# A nanobody on the RodZ-like C-terminal domain: reasoning through interface changes

The surface covered here is a patch of β-strands and neighbouring loops on a bacterial cytoskeleton protein RodZ-like C-terminal domain-containing protein. It mixes greasy side chains with polar and charged ones, and its exposed strand backbone can pair with a binder's loop. The binder is a nanobody.

Target sequence: MATPSPSEAVKRPQIPAKYVLTVSAQEDSWIKVSIDQGTPSEHTLKAGGQIRLEGQNGFNLLIGNAGGIRLNLDGKPVQVPGKRGEVVNLHLP

Starting nanobody sequence: QVQLVESGGGSVQAGGSLRLSCAASGKTSSLKVVGWFRQAPGKEREGVAALFIDFDIAYYADSVKGRFTVSLDNAKNTVYLQMNSLKPEDTALYYCAATDRLERWTLSESSYDYWGQGTQVTVSA

This is the structural model for those sequences.
């Protein structure tokens, strides 16, 4: 009479992010980023602003005001080449 | 290795529109940025617009924002500059430019390796 509980369909575990990229703006800037070779997304940042991006394989960034952006990948600072007002392309890791 | 040929220039009254074309040939698959410059009489050549191909994002000089639109037809290897609400101040020789380098870029001539010969746009009051 007691039926075994049907096993609940096990949800596929969420794959944890392998990389966490924090983008911090010291000056107004924009980025366009492709995460894991996906469709690029645009993010506008005001001075003092910050965004957090998560990926499995990496990031391809276009940075609109290179001197105004700081990058941190998994807790470690990443050097952003270029000067204030320059547009740079950067592949991470 | 890349050749650029502009077309579509002409004369128009203020408030009018023109669409410029830039046909690219040669090793076009490696291009990263295509753009437009203009040179008015007695002035230095200035950047007008750029399209970052892999990111599909456009950058415009302040003087043309909201009036000009750059686009790309990959099937035809052709870049367009749609110019609306034209003013006499837009009168210039317009150049198409392109580069396969995107490591450090500014809206300046030094960012580009390939150039067309220009097409004249004349806007009368």
């Amino acid at each position: 009479m007691a039926t075994p509980s049907p096993s609940e369909a096990v949800k596929r575990p969420q794959i944890p992010a392998k990389y966490v990229l924090t983008v911090s703006a010291q000056e107004d800037s924009w980025i366009k980023v492709s995460i894991d070779q996906g469709t690029p997304s645009e993010h506008t940042l005001k001075a003092g602003g910050q965004i957090r991006l998560e990926g499995q394989n990496g990031f391809n960034l276009l940075i609109g005001n290179a001197g105004g952006i700081r990058l941190n990948l998994d807790g470690k600072p990443v050097q952003v080449p270029g000067k204030r007002g320059e547009v740079v392309n950067l592949h991470l890791p | 290795q890349v050749q650029l040929v502009e077309s579509g220039g002409g004369s128009v009254q203020a408030g009018g529109s023109l669409r410029l074309s830039c046909a690219a040939s040669g090793k076009t698959s490696s291009l990263k940025v295509v753009g437009w410059f203009r040179q008015a009489p007695g002035k230095e050549r200035e950047g007008v617009a750029a399209l970052f191909i892999d990111f599909d994002i456009a950058y415009y000089a302040d003087s043309v924002k909201g009036r000009f639109t750059v686009s790309l037809d990959n099937a035809k290897n052709t870049v367009y500059l749609q110019m609306n609400s034209l003013k006499p101040e837009d009168t210039a020789l317009y150049y198409c430019a392109a580069t396969d380098r995107l490591e450090r870029w500014t809206l300046s001539e030094s960012s580009y390796d390939y150039w067309g010969q220009g097409t004249q746009v004349t806007v009368s009051a």

Numbering runs sequentially along each chain. Structures and binding effects alike are computed, not measured, and may be mistaken.

At the start, the binder's CDR2 places Phe52 on target Leu62 and Val87, and Phe55 across target Lys32, Asn60, Leu61, Leu62 and Asn89. Its CDR3 runs beside target residues 86 to 89. Each variant below is built on the working design, the best so far, and replaces it only if predicted to bind better.

## p.Phe52Tyr + p.Asp56Asn

Problem: Both changes are in CDR2. Phe52 packs on target Leu62 and Val87; the backbone of Asp56 hydrogen-bonds to target Lys32. Indicate whether p.Phe52Tyr + p.Asp56Asn raises, lowers, or preserves binding to the target.

Solution: It is predicted to lower it, so the working design stays. The variant's modelled placement is too uncertain to show new contacts. Tyrosine's added hydroxyl may suit the greasy Leu62 and Val87 poorly, but the two changes are not separated.

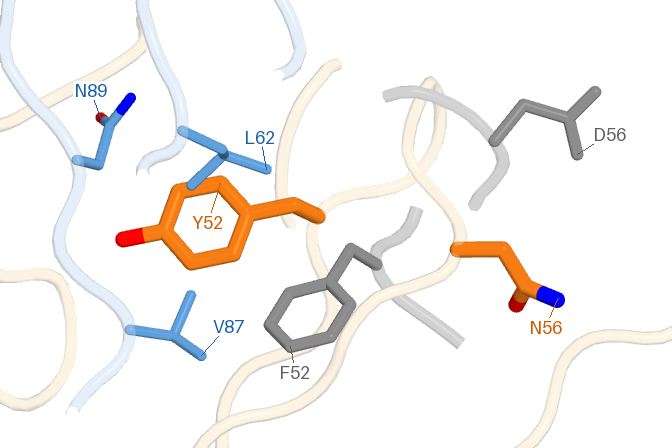
Close-up of p.Phe52Tyr + p.Asp56Asn, old side chains gray, new ones orange, and target Leu62, Val87 and Asn89 blue. The close-ups each come from a single predicted structure, whose polar contacts are dashed; the text counts only contacts that most of the models share.

## p.Phe52Leu + p.Asp54Ser + p.Phe55Arg

Problem: In CDR2, Phe52 and Phe55 supply greasy packing, Phe55's backbone also bonds to target Lys32, and Asp54 only grazes target Pro40. If we make p.Phe52Leu + p.Asp54Ser + p.Phe55Arg, do we lose affinity?

Solution: Yes, predicted affinity falls, and the variant is dropped. Its new contacts cannot be read reliably. A likely contributor is Arg55, which would bring positive charge towards target Lys32.

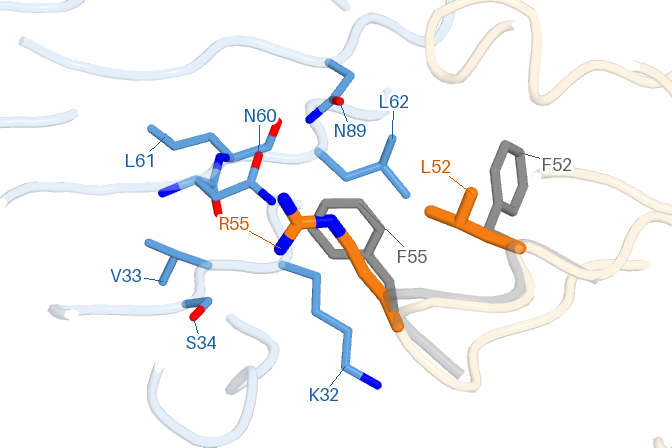
Close-up of p.Phe52Leu and p.Phe55Arg laid onto the earlier design's pose, with target Lys32, Asn60, Leu62 and Asn89 among the residues drawn.

## p.Arg104Pro

Problem: Arg104, in CDR3, forms a salt bridge with target Glu86 and packs on Gly82, though it also lies near the like-charged Lys83. Does p.Arg104Pro give this binder better affinity for the target than the working design has?

Solution: No, much poorer affinity is predicted, and the working design is kept. The model offers no dependable view of Pro104. Proline carries no charge, so losing the salt bridge is a plausible reason.

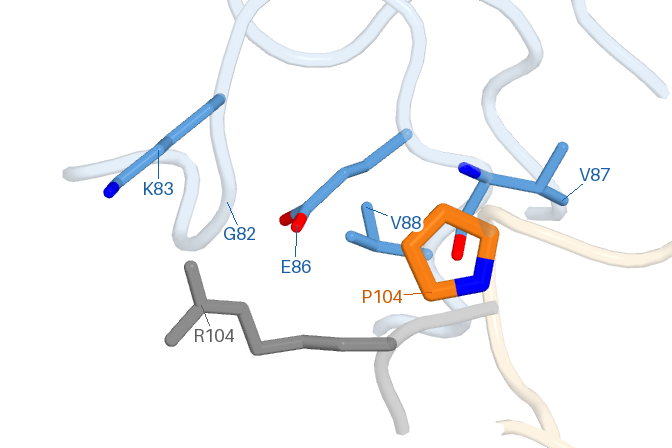
Close-up of p.Arg104Pro laid onto the earlier design's pose, with target Gly82, Lys83, Glu86, Val87 and Val88.

## p.Leu102Tyr + p.Glu103Ser + p.Arg104Gln

Problem: These CDR3 neighbours differ in role. Leu102 packs on target Leu62 and Asn89 and pairs backbones with Asn89; Glu103 skims Val87 to Asn89; Arg104 holds Glu86. Would p.Leu102Tyr + p.Glu103Ser + p.Arg104Gln tighten or loosen the grip on the target?

Solution: Loosen it considerably, by prediction; the variant is set aside. Its interface is not resolved with confidence. Uncharged Gln104 cannot keep the salt bridge, which may contribute, but the three effects remain entangled.

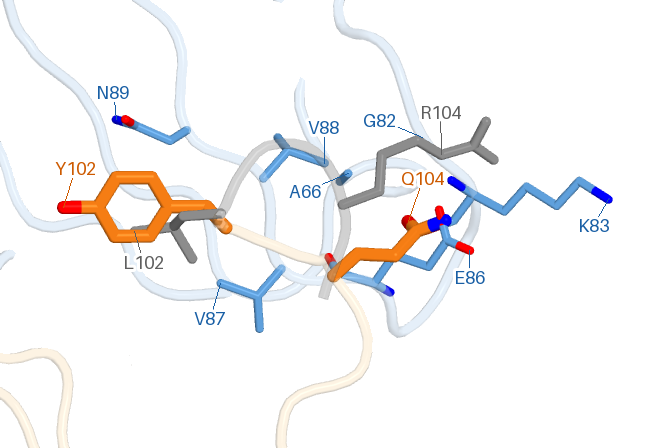
Close-up of p.Leu102Tyr and p.Arg104Gln laid onto the earlier design's pose, with target Lys83, Glu86, Val87 and Asn89 among the residues drawn.

## p.Phe55Tyr + p.Arg104Phe

Problem: This variant joins a CDR2 change at the broad Phe55 contact with a CDR3 change at the Arg104 salt bridge. Indicate whether p.Phe55Tyr + p.Arg104Phe raises, lowers, or preserves binding to the target.

Solution: The prediction is that it lowers it, and the working design stands. Neither new side chain has a trustworthy modelled position. Phe104 keeps bulk but not charge, so it probably gives up the bond to target Glu86.

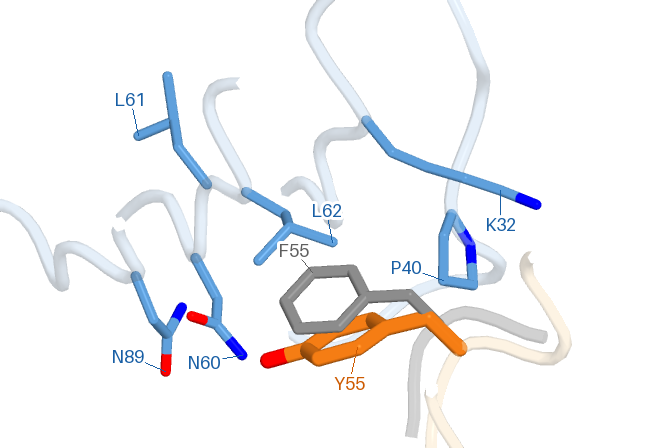
Close-up of p.Phe55Tyr laid onto the earlier design's pose, with target Lys32, Pro40, Asn60, Leu61, Leu62 and Asn89.

## p.Phe52Tyr + p.Arg104Tyr

Problem: Phe52 in CDR2 still covers target Leu62 and Val87, and Arg104 in CDR3 still faces Glu86. If we make p.Phe52Tyr + p.Arg104Tyr, do we lose affinity?

Solution: Yes, a drop is predicted, and neither change is carried forward. The new contacts are again unclear. Tyr104 lacks arginine's positive charge, a possible cause, though Tyr52 may share the blame.

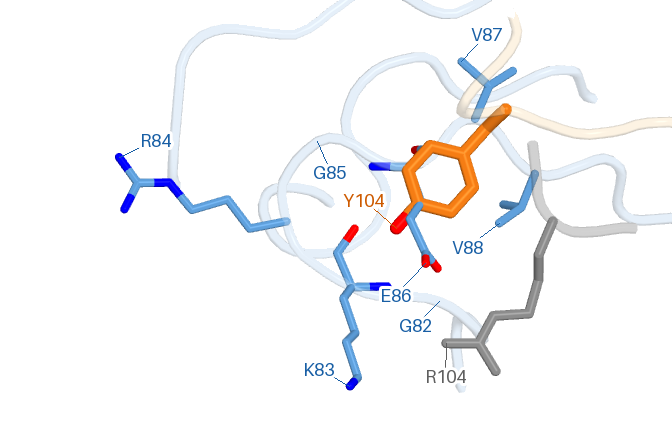
Close-up of p.Arg104Tyr laid onto the earlier design's pose, with target Gly82, Lys83, Glu86 and Val87 among the residues drawn.

## p.Phe52Tyr + p.Phe55Trp + p.Leu102Met

Problem: Three packing residues change together: Phe52 and Phe55 in CDR2, and Leu102 in CDR3, which touches target Leu62 and Asn89. Does p.Phe52Tyr + p.Phe55Trp + p.Leu102Met give this binder better affinity for the target than the working design has?

Solution: No, poorer affinity is expected, so the working design is unchanged. The model does not settle where the new side chains go. Trp55 may be too large for the space Phe55 fills, but no single change can be blamed.

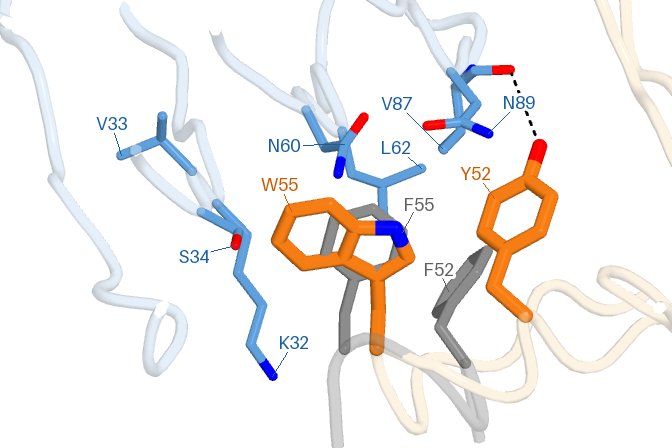
Close-up of p.Phe52Tyr and p.Phe55Trp, with target Lys32, Asn60, Leu62, Val87 and Asn89 among the residues drawn.

## p.Phe55Ile

Problem: Phe55 in CDR2 lies over target Lys32, Asn60, Leu61, Leu62 and Asn89. Would p.Phe55Ile tighten or loosen the grip on the target?

Solution: Loosen it, the prediction says, and Phe55 remains. The variant's contacts cannot be stated. Isoleucine is greasy but smaller and has no aromatic ring, so it probably covers this wide patch less well.

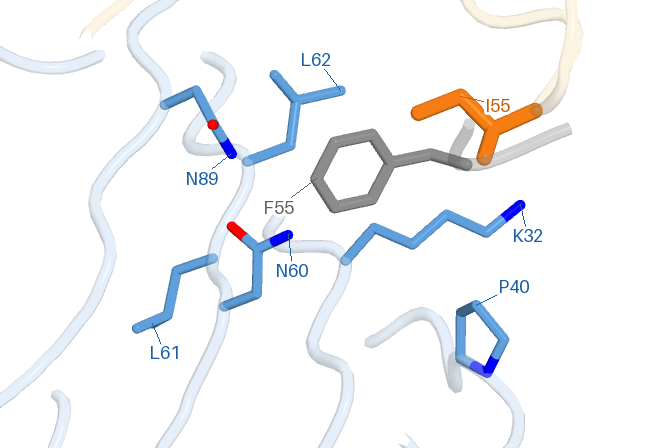
Close-up of p.Phe55Ile, with target Lys32, Pro40, Asn60, Leu61, Leu62 and Asn89.

## p.Phe55Tyr

Problem: Here the tyrosine change at CDR2 position 55 stands alone, with Arg104 intact. Indicate whether p.Phe55Tyr raises, lowers, or preserves binding to the target.

Solution: It lowers predicted binding, so the working design is retained. No reliable contacts are available for Tyr55. The ring is kept, which points to the extra polar hydroxyl as a likely problem.

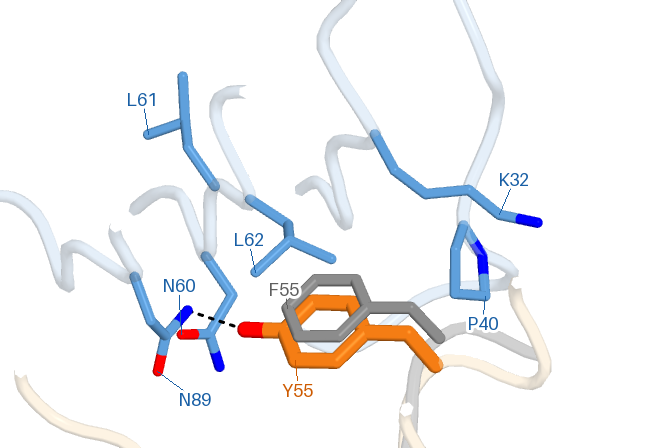
Close-up of p.Phe55Tyr as a single change, with target Lys32, Pro40, Asn60, Leu61, Leu62 and Asn89.

## p.Asp54Leu + p.Asp56Asn + p.Ile57Phe

Problem: In CDR2, Asp54 skims target Pro40, Asp56's backbone bonds to Lys32, and Ile57 packs on Trp30, Lys32 and Glu42. If we make p.Asp54Leu + p.Asp56Asn + p.Ile57Phe, do we lose affinity?

Solution: No, we are predicted to gain it, and this variant becomes the working design. Leu54 packs on target Pro40 and Asn60, while Phe57 covers Trp30, Lys32 and Leu62. Asn56 makes no steady contact, and the backbone bonds from 55 and 56 to Lys32 disappear. Added greasy packing probably outweighs these losses, with credit shared.

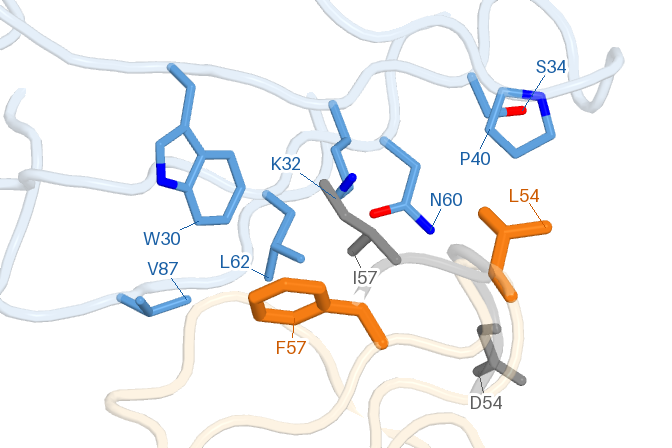
Close-up of p.Asp54Leu and p.Ile57Phe, with target Trp30, Lys32, Pro40, Asn60 and Leu62 among the residues drawn.

## p.Leu102Phe

Problem: In the new working design, Leu102 of CDR3 packs on target His91. Does p.Leu102Phe give this binder better affinity for the target than the working design has?

Solution: No, about equal affinity is predicted, and Leu102 stays. Phe102 packs on target Asn60, Leu90 and His91. The larger ring reaches more residues, yet the contacts do not show why this brings no gain.

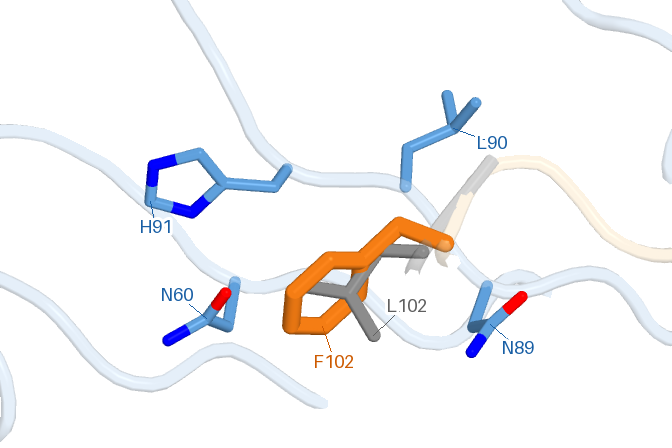
Close-up of p.Leu102Phe, with target Asn60, Asn89, Leu90 and His91.

## p.Lys32Glu

Problem: The binder's own Lys32, in CDR1, has no steady contact with the target. Would p.Lys32Glu tighten or loosen the grip on the target?

Solution: Tighten it, by prediction; Glu32 joins the working design. It hydrogen-bonds to target His91, and the binder's Arg101 now packs there too. Phe52 loses its packing on Val87, and Glu103 its backbone pairing with Asn89. A polar, acidic partner for His91 likely explains the gain.

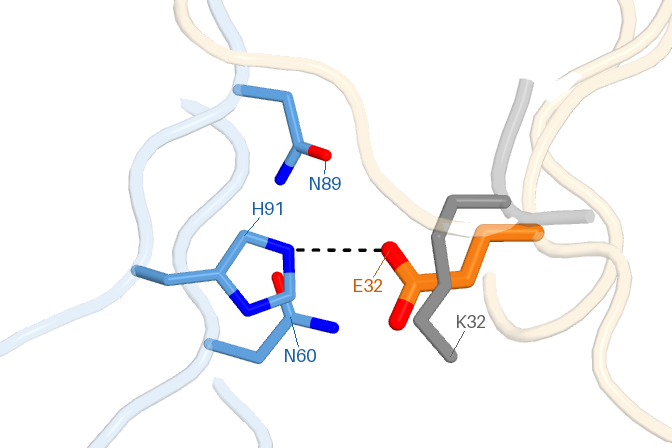
Close-up of the binder's p.Lys32Glu, with target Asn60, Asn89 and His91.

## p.Phe55Tyr + p.Arg101Thr

Problem: Phe55 in CDR2 now packs on target Lys32, Val33, Pro40, Asn60 and Leu62, and Arg101 in CDR3 packs on His91. Indicate whether p.Phe55Tyr + p.Arg101Thr raises, lowers, or preserves binding to the target.

Solution: It is expected to lower it, and the working design holds. Tyr55 bonds to the backbone of target Asn60 and Leu61 but no longer packs on Val33 or Asn60; Thr101 has no steady contact. The new polar bonds apparently do not repay the lost packing.

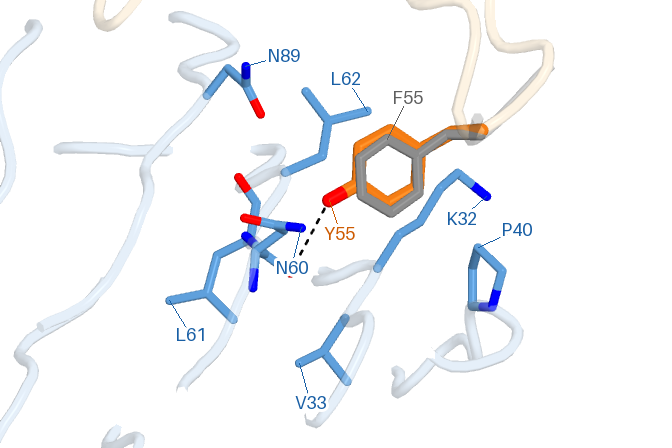
Close-up of p.Phe55Tyr, with target Lys32, Val33, Pro40, Asn60 and Leu62 among the residues drawn.

## p.Arg104Gly + p.Tyr112Phe

Problem: CDR3 has shifted, and Arg104 now only brushes target Val88 and Asn89; Tyr112, also in CDR3, has no steady contact. If we make p.Arg104Gly + p.Tyr112Phe, do we lose affinity?

Solution: No, a large gain is predicted, and both changes are carried forward. Gly104 pairs backbones with target Asn89, Thr106 does so with Val87, and Glu103's side chain bonds to the backbone of His91. Glycine's lack of a side chain may let the loop come close. Phe112 still touches nothing steadily, and its share is unknown.

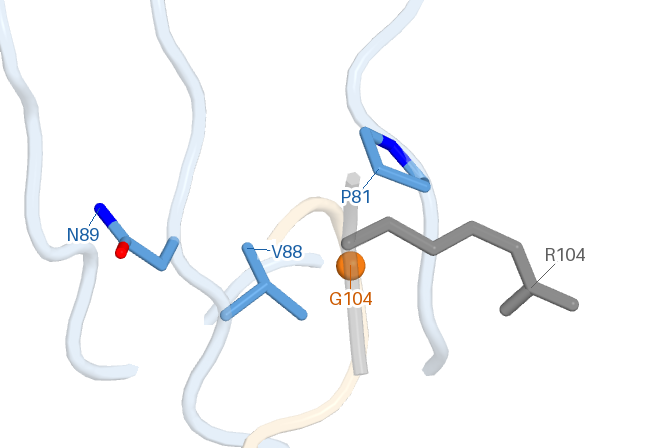
Close-up of p.Arg104Gly, with target Pro81, Val88 and Asn89.

## p.Leu102Met + p.Thr106Ser

Problem: Both sites are in CDR3. Leu102 packs on target Asn89; Thr106 packs on Val87 and pairs backbones with it. Does p.Leu102Met + p.Thr106Ser give this binder better affinity for the target than the working design has?

Solution: No, far poorer affinity is predicted, and the variant is discarded. Met102 packs on and pairs backbones with target His91, but Ser106 merely grazes Glu86, and Glu32 loses its bond to His91. Those lost polar links probably outweigh the new one.

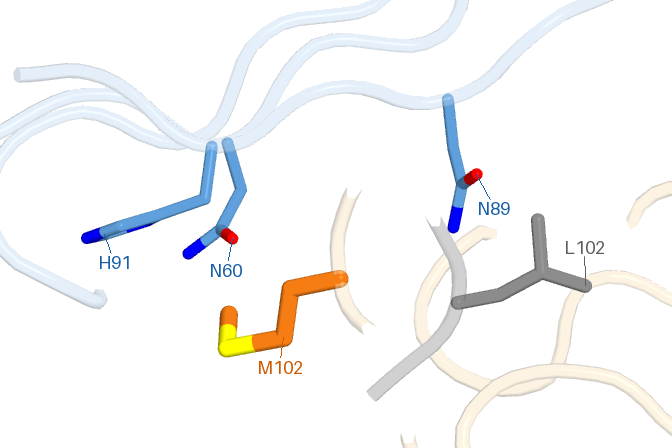
Close-up of p.Leu102Met, with target Asn60, Asn89 and His91.

## p.Leu31Ile + p.Val33Ile + p.Glu109Ala

Problem: Binder residues Leu31 and Val33 in CDR1 and Glu109 in CDR3 all lack steady target contacts. Would p.Leu31Ile + p.Val33Ile + p.Glu109Ala tighten or loosen the grip on the target?

Solution: Loosen it greatly, according to the prediction; the working design stays. Ile33 just grazes target Asn89, while Ile31 and Ala109 make no steady contact. The contacts do not explain so large a fall.

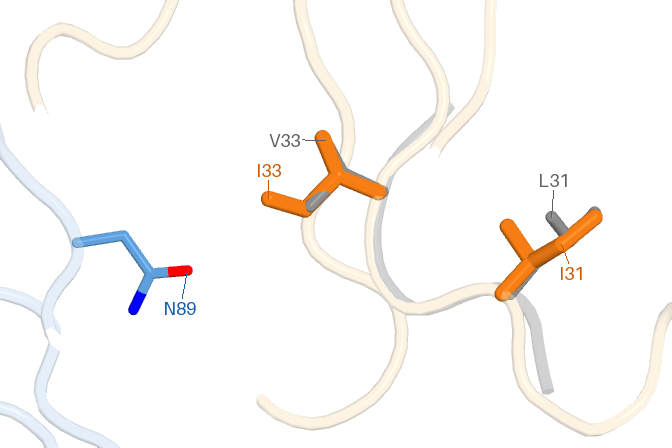
Close-up of the binder's p.Leu31Ile and p.Val33Ile, with target Asn89.

## p.Glu32Thr + p.Glu103Leu

Problem: Glu32 in CDR1 hydrogen-bonds to target His91. Glu103 in CDR3 bonds to both the side chain and backbone of His91 and packs on Leu90. Indicate whether p.Glu32Thr + p.Glu103Leu raises, lowers, or preserves binding to the target.

Solution: It lowers it sharply, as modelled, and both glutamates remain. Thr32 has no steady contact, and Leu103 only skims target Asn89 and Leu90. Loss of the hydrogen bonds to His91 is the likely reason, though the two changes are not separated.

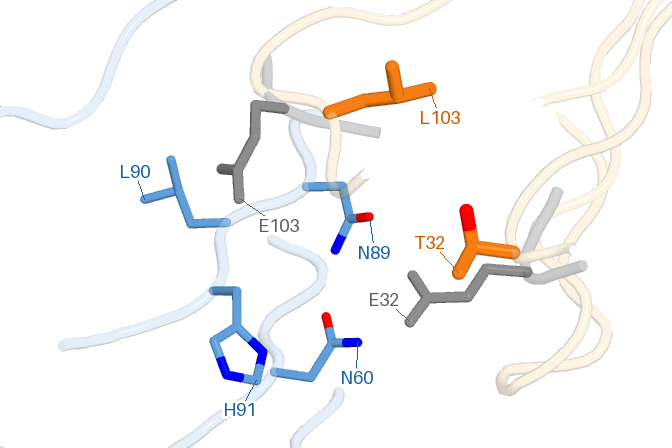
Close-up of p.Glu32Thr and p.Glu103Leu, with target Asn60, Asn89, Leu90 and His91.

## p.Ala58Pro

Problem: Ala58 in CDR2 makes no steady target contact, but it follows the packing residue Phe57. If we make p.Ala58Pro, do we lose affinity?

Solution: Yes, predicted affinity falls steeply, and Ala58 is kept. The variant's pose is unreliable, and no direct contact accounts for the loss. Rigid proline may disturb the shape of CDR2.

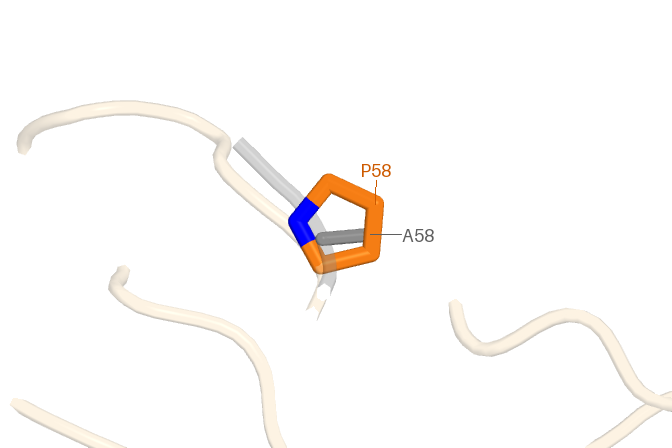
Close-up of p.Ala58Pro, with no target residue close enough to be drawn.

## The best design

The overall best is the working design that includes p.Arg104Gly + p.Tyr112Phe, on top of p.Lys32Glu and p.Asp54Leu + p.Asp56Asn + p.Ile57Phe. It is predicted to bind far better than the start.

Final nanobody sequence: QVQLVESGGGSVQAGGSLRLSCAASGKTSSLEVVGWFRQAPGKEREGVAALFILFNFAYYADSVKGRFTVSLDNAKNTVYLQMNSLKPEDTALYYCAATDRLEGWTLSESSFDYWGQGTQVTVSA

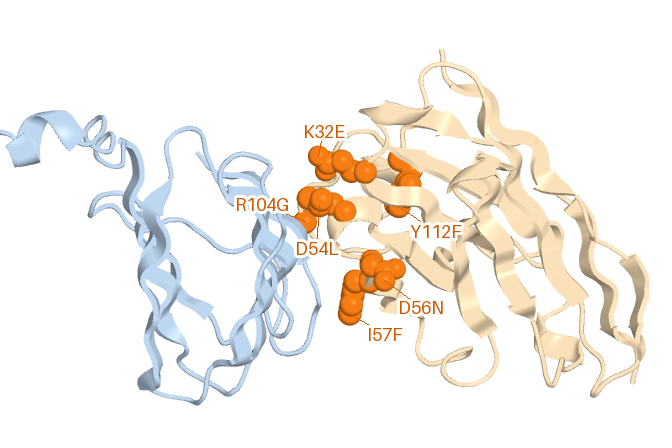
The whole final complex, target pale blue and binder pale orange, with side chains that differ from the start as orange spheres.

## What this target wants from a binder

The predictions favor a greasy CDR2. Position 55 wants phenylalanine over target Lys32, Val33, Pro40, Asn60 and Leu62: isoleucine and tyrosine each do worse alone, and tryptophan and arginine appear only in losing combinations. Phe52 also looks worth keeping, though its replacements are never tested alone. Leu54 and Phe57 add packing, with credit shared with Asn56.

Target His91 favors polar, acidic partners: Glu32 helps on its own, and Glu103 adds bonds in the final design. Leucine at 102 suffices, since phenylalanine merely equals it.

Along target Val87 and Asn89, CDR3 should pair backbone to backbone. Position 104 depends on context: arginine serves the original pose through Glu86, while glycine suits the later one, tested only with Phe112. Thr106 seems better left alone.

Avoid proline at 58, and be wary of changing 31, 33 and 109 together: residues without target contacts can still matter.